Designing a nanobody against a cellobiose-specific IIA component

The target is the cellobiose-specific IIA component of a phosphotransferase system (PTS) from Bacillaceae. The site is a helical surface that mixes nonpolar, neutral polar and acidic side chains.

Target sequence: MMDRQEETIFQMILHSGNGKSLAMEAISFARMDNFSEAENALKEAEKEINEAHRLQTALIQEEVSGKGIPVSLLMVHAQDHLMTAITVKELANELIRLYRKMNGGEKE

Starting nanobody sequence: QLQLVESGGGLVQAGGSMRLSCAASGTISHFRLGWHRQAPGKQRELVAKIGLILADYDDSVKGRFTISRDNTKNTVYLQMNSLKVEDTAVYYCAAGLPADYDAAYWGQGTQVTVSS

Modelled complex:
Amino acid sequence: MMDRQEETIFQMILHSGNGKSLAMEAISFARMDNFSEAENALKEAEKEINEAHRLQTALIQEEVSGKGIPVSLLMVHAQDHLMTAITVKELANELIRLYRKMNGGEKE
Amino acid sequence: QLQLVESGGGLVQAGGSMRLSCAASGTISHFRLGWHRQAPGKQRELVAKIGLILADYDDSVKGRFTISRDNTKNTVYLQMNSLKVEDTAVYYCAAGLPADYDAAYWGQGTQVTVSS
Repeated sequence: MMDRQEETIFQMILHSGNGKSLAMEAISFARMDNFSEAENALKEAEKEINEAHRLQTALIQEEVSGKGIPVSLLMVHAQDHLMTAITVKELANELIRLYRKMNGGEKE
Repeated sequence: QLQLVESGGGLVQAGGSMRLSCAASGTISHFRLGWHRQAPGKQRELVAKIGLILADYDDSVKGRFTISRDNTKNTVYLQMNSLKVEDTAVYYCAAGLPADYDAAYWGQGTQVTVSS
């Protein structure tokens, strides 16, 4: 039996995982010169990360209203997934820019 | 907990086409999905995989096979065209979460036999 806060934490993990995966797929699209799909995947990664952040905000709001639960390994795990997903997305954006620069320099 | 059931296998003549389906018992929107195959006496090998958007293929099937997913039906497909005798194998559907797994859930397999 999973309570509402535990479900929120699990959803943070799932959306963060999606965000990280989409960011990695964006890099792969860029490596294959498919910059349209790279940008689409990065936008989808941002949507997933924003959802995970919304879930984190909901947990913080419950905590400040006196309804929070003690810190758990599951909470730490969810936070780790969110932070790594944000970092991967930011690096993916830089790698896409690098791939564009490499291909733009080769047009001629 | 995620159960995968393959269907669509059978006997097909070389040069022919076949579509495999894999029905999942639950939501697949967070999973990476794939098809593997195992020919008699050989190790199971990856044939095709699909992330949330990106598909990738073993070189031996590139241009002939297409993996796709329908998250609203919790189903993964493998369209196989221009089949060759060497494609004869048991085909397995697989799923793994992006964060931690290459593949964590497997189907029972469906036999594909390509005759000359």

Numbering runs sequentially along each chain, without an antibody scheme. All structures and outcomes here come from computational prediction, and none is measured.

In the starting model, binder H30 in CDR1 rests against target L14 and N18 and hydrogen bonds to the latter. In CDR2, binder L52, I53 and L54 form backbone hydrogen bonds to target E25 and together cover target N18, L22, F29 and A41. Binder P98 in CDR3 touches target S21. Each variant is made from and compared with the parent sequence, the best design so far.

Variant 1 replaces binder residues as follows: L to K at position 52, L to R at position 54 and A to T at position 99. Predicted affinity is far lower, and the nanobody has no reliable placement. The CDR2 leucines cover target L22 and F29 in the parent, so charged side chains may suit that nonpolar surface poorly, though no replacement is isolated.

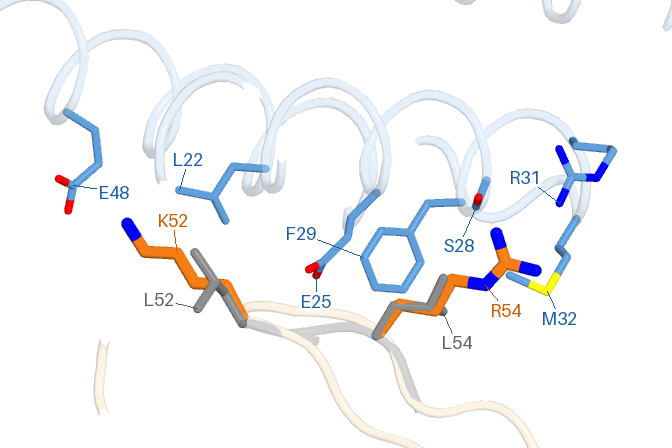
L to K at 52 and L to R at 54, overlaid on the parent pose near target L22, E25 and F29, with old side chains gray, new ones orange and target residues blue. In every panel, a dashed line is a polar contact in that particular model; some don't hold up in repeat predictions, and the text doesn't count them.

Variant 2 combines H to W at position 30, L to I at position 52 and L to R at position 54. Again predicted affinity is much lower. All three positions touch the target in the parent, but the new complex is too uncertain to show which change matters.

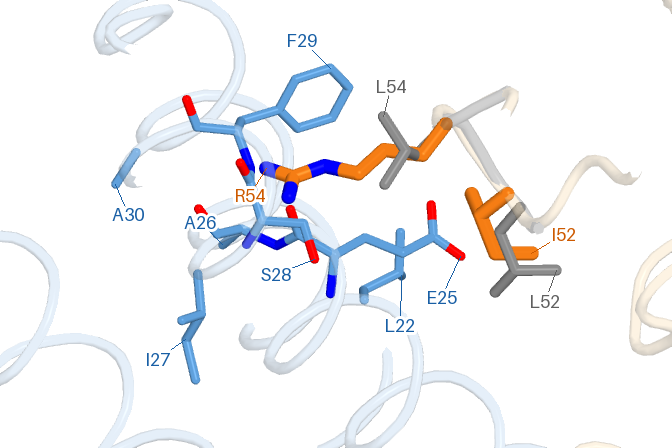
L to I at 52 and L to R at 54, overlaid on the parent pose near target L22, E25 and F29.

Variant 3 has H to Y at position 30, R to N at position 32 and L to I at position 54. Predicted affinity drops steeply, and no dependable arrangement emerges. Binder R32 only grazes target S21 in the parent, so the closer contacts at 30 and 54 are plausible suspects.

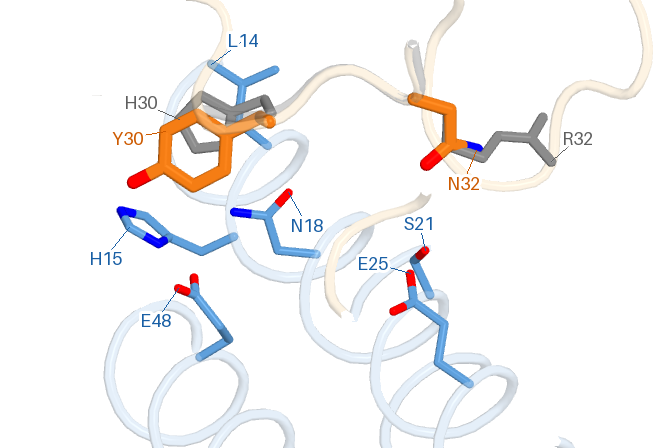
H to Y at 30 and R to N at 32, overlaid on the parent pose near target L14, N18 and S21.

Variant 4 brings S to A at position 29, H to F at position 30 and I to R at position 53. Predicted affinity is higher. Binder A29 gains a backbone hydrogen bond to target N18, which the serine hardly reaches. Binder F30 gives up the histidine's hydrogen bond but lies against target H15 as well as L14 and N18.

Binder R53 keeps the isoleucine's contacts, adds target N40, and forms salt bridges with target E37 and E44. Arginine seems suited here because its aliphatic stem can cover nonpolar surface while its charged tip reaches the acids. All three replacements enter the parent sequence.

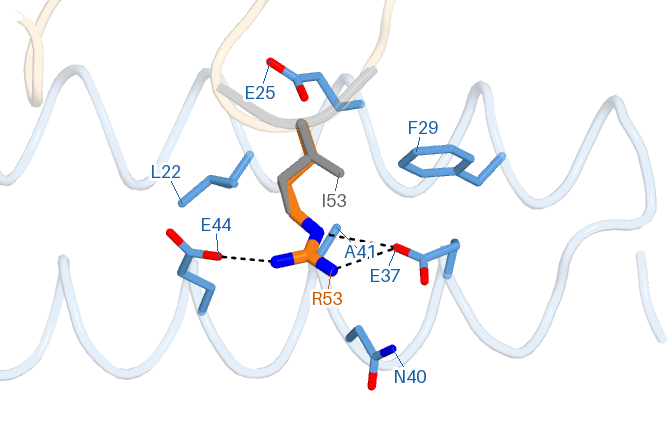
I to R at 53, with target L22, E25, F29, E37 and E44.

Variant 5 makes the reverse replacement F to H at position 30, and predicted affinity is lower. Histidine recovers its hydrogen bond to target N18, and binder A99 now touches target H81. However, the contact with target H15 disappears, as does the backbone bond from binder A29 to target N18. Phenylalanine's packing, and perhaps its effect on the neighbouring backbone, appears worth more than histidine's hydrogen bond. F30 stays.

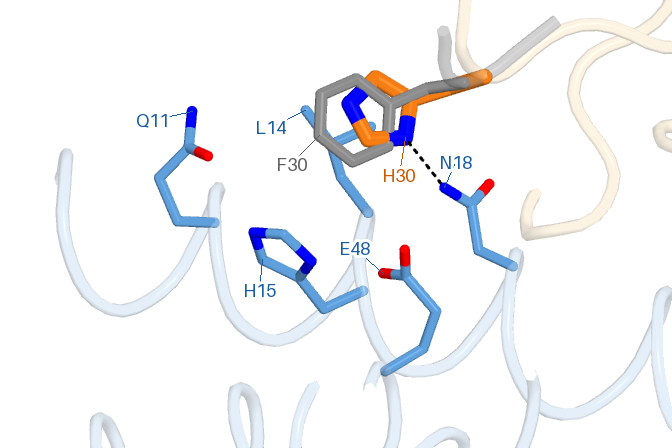
F to H at 30, with target L14, H15 and N18.

Variant 6 changes A to L at position 29. The result is a far lower predicted affinity, with no trustworthy pose. Binder A29 meets target N18 through its backbone, and a bulkier side chain may disturb the loop shape that allows this.

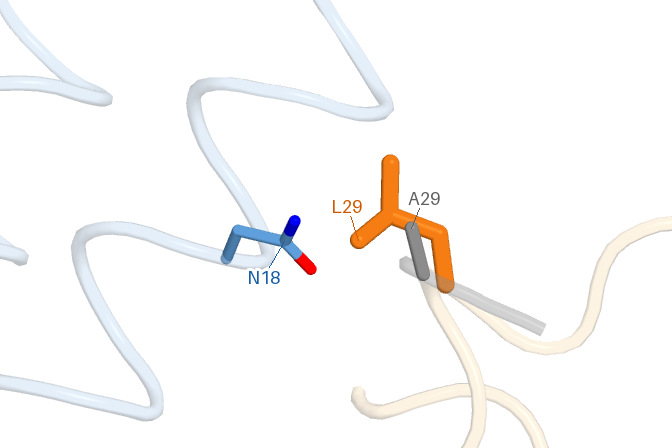
A to L at 29, with target N18.

Variant 7 changes F to W at position 30. Predicted affinity falls sharply, and the binding position becomes uncertain. Aromatic character alone is evidently not enough: the larger indole may not fit where phenylalanine meets target L14, H15 and N18.

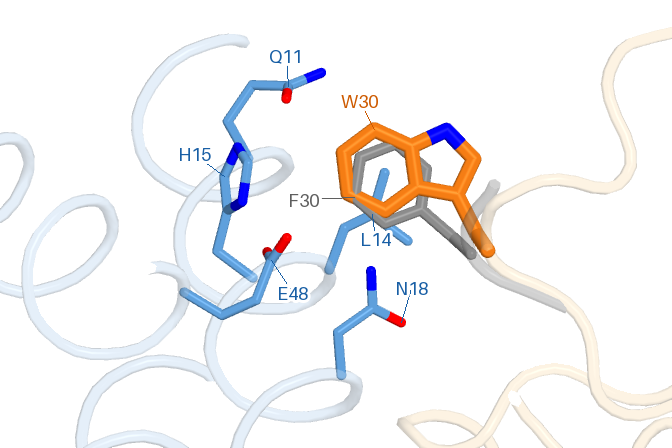
F to W at 30, with target L14, H15 and N18.

Variant 8 carries R to P at position 53, L to F at position 54 and P to L at position 98. Predicted affinity is much lower, without a credible complex. Proline has neither a charge for target E37 and E44 nor a backbone NH to offer target E25. That could explain the loss, although the other replacements may contribute.

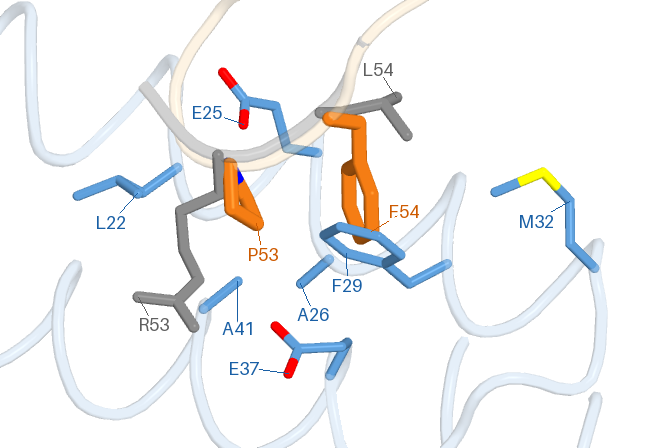
R to P at 53 and L to F at 54, overlaid on the parent pose near target E25, F29 and E37.

Variant 9 changes P to N at position 98. Predicted affinity is far higher. Proline simply rests on target G17 and S21, whereas asparagine stays against S21 and hydrogen bonds to target N18 and S21. A small amide that can both donate and accept hydrogen bonds appears to match this neutral polar patch. N98 joins the parent sequence.

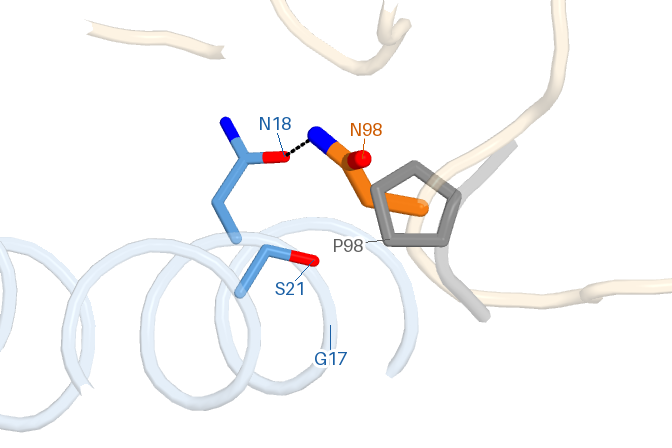
P to N at 98, with target G17, N18 and S21.

Variant 10 combines A to I at position 29, F to Y at position 31 and Y to P at position 101. It has a much lower predicted affinity and no settled pose. Of these positions, only 29 holds a steady target contact in the parent. The result with leucine there suggests that added bulk is again the problem.

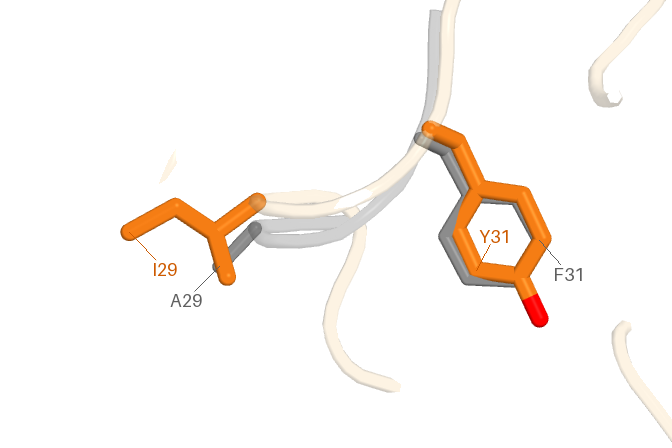
A to I at 29 and F to Y at 31, overlaid on the parent pose, with no target residue near enough to draw.

Variant 11 has F to N at position 30, L to Y at position 52 and R to I at position 53. Predicted affinity is far lower, and the new contacts cannot be read reliably. The variant removes both the ring that covers target L14 and H15 and the charge that pairs with target E37 and E44, probably a costly combination whatever tyrosine does.

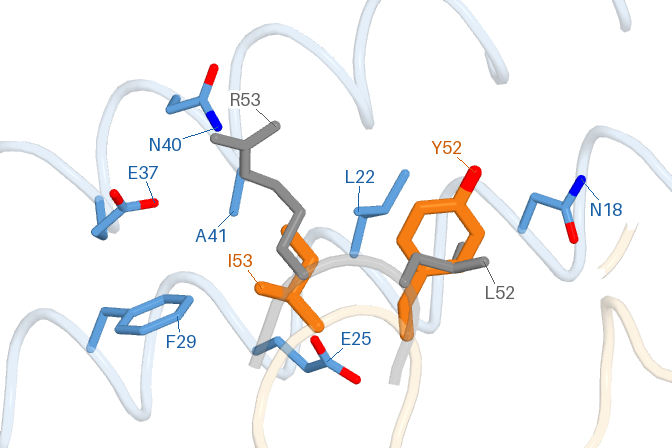
L to Y at 52 and R to I at 53, with target L22, E25, F29 and E37.

Variant 12 brings D to E at position 56, Y to P at position 101 and A to S at position 104. Predicted affinity rises. None of these positions touches the target steadily before or after, so the contacts do not explain the gain. All three replacements pass into the parent sequence. P101 is thus acceptable in this setting, which points away from it as the cause of the loss in variant 10.

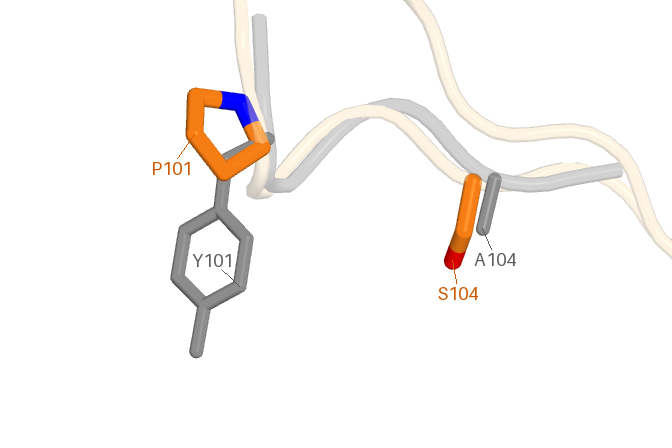
Y to P at 101 and A to S at 104, with no target residue near enough to draw.

Variant 13 changes D to S at position 102. Predicted affinity is about the same. Neither side chain makes lasting contact with the target, and the parent sequence keeps D102.

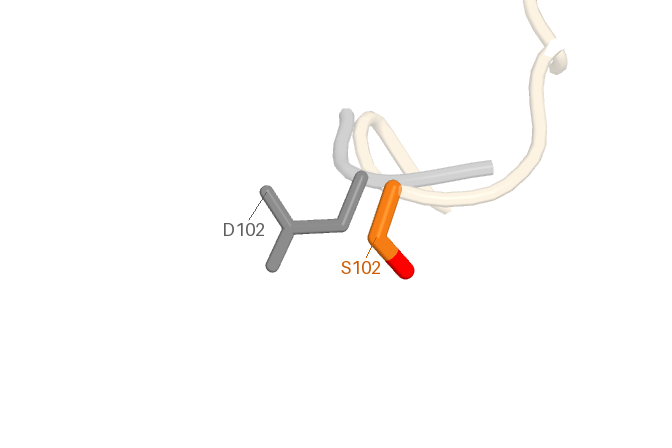
D to S at 102, with no target residue within drawing range.

Variant 14 carries L to E at position 52, R to K at position 53 and L to F at position 54. A large fall in predicted affinity follows, with no convincing placement. Keeping a positive charge at 53 is not sufficient in this combination. Binder E52 would bring an acid close to target E25 and the nonpolar L22, one possible cause.

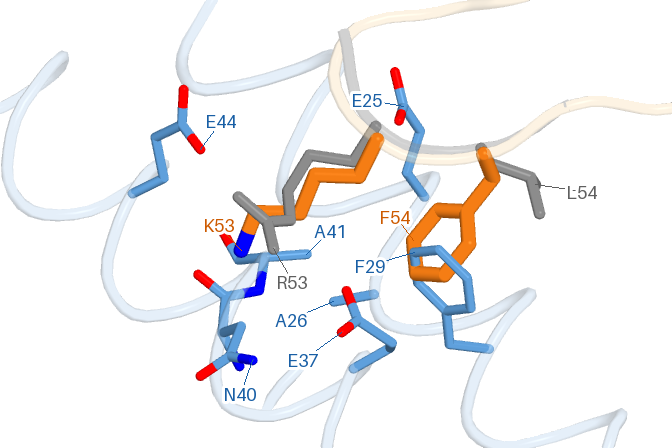
R to K at 53 and L to F at 54, with target E25, F29, E37 and E44.

Variant 15 combines A to R at position 29, F to V at position 30 and N to F at position 98. Predicted affinity is much lower, although the contacts remain readable. Binder R29 keeps the backbone bond to target N18 and adds a salt bridge with target E48, while binder A99 gains a backbone hydrogen bond to target H81.

Against this, binder V30 reaches only target L14, and binder F98 lies on target G17, N18 and S21 without asparagine's hydrogen bonds. These losses seem to outweigh the additions, in line with variants 5 and 9.

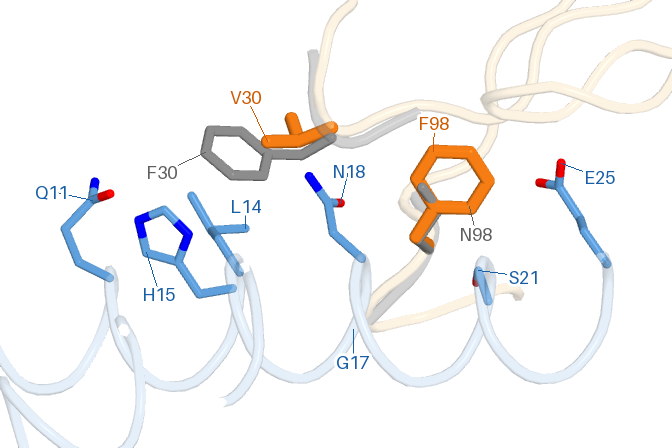
F to V at 30 and N to F at 98, with target L14, H15, G17, N18 and S21.

Variant 16 changes F to Y at position 31, leaving predicted affinity essentially unchanged. Neither ring engages the target steadily, and F31 is retained. Since both Y31 and P101 are tolerated here, isoleucine at 29 becomes the likeliest cause of the loss in variant 10.

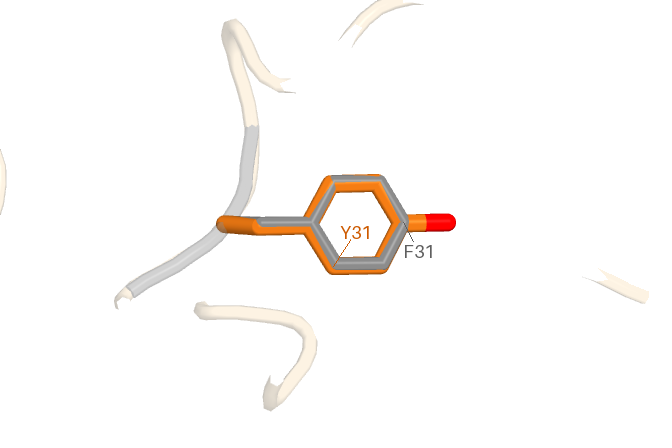
F to Y at 31, with no target residue close enough to show.

The best design overall is variant 12, with a confidently modelled interface and a far higher predicted affinity than the start. It carries A29, F30, R53, E56, N98, P101 and S104.

Final sequence: QLQLVESGGGLVQAGGSMRLSCAASGTIAFFRLGWHRQAPGKQRELVAKIGLRLAEYDDSVKGRFTISRDNTKNTVYLQMNSLKVEDTAVYYCAAGLNADPDASYWGQGTQVTVSS

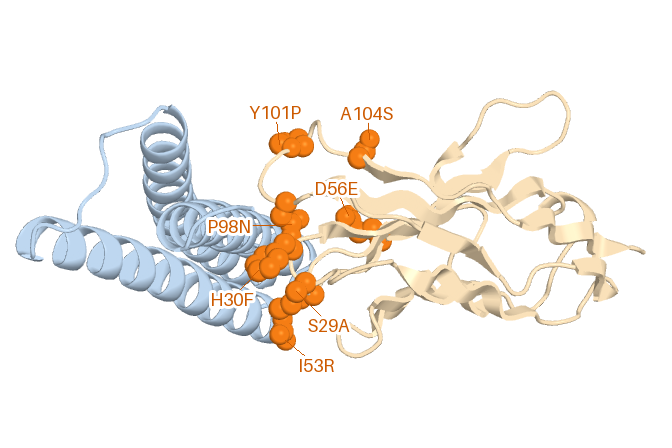
The whole final complex, with the target pale blue, the binder pale orange and side chains that differ from the start as orange spheres.

The predictions favor a binder that engages this helical surface with all three loops. In CDR1 they favor a small residue at 29, with its backbone bonded to target N18, and phenylalanine at 30 against target L14, H15 and N18. In CDR2 they favor leucine, arginine and leucine at 52 to 54, whose backbone bonds to target E25 while the side chains cover target L22, F29, M32 and A41 and the arginine pairs with target E37 and E44. These CDR2 preferences rest on combined replacements only. In CDR3, the clearest single gain comes from asparagine at 98, which hydrogen bonds to target N18 and S21, flanked by binder L97 on target L14 and binder A99 on target I13.

The predictions argue against bulky aliphatic residues at binder position 29, histidine or tryptophan in place of phenylalanine at 30, and nonpolar residues at 98. They also suggest keeping the leucines at 52 and 54, since every variant that alters either has a far lower predicted affinity.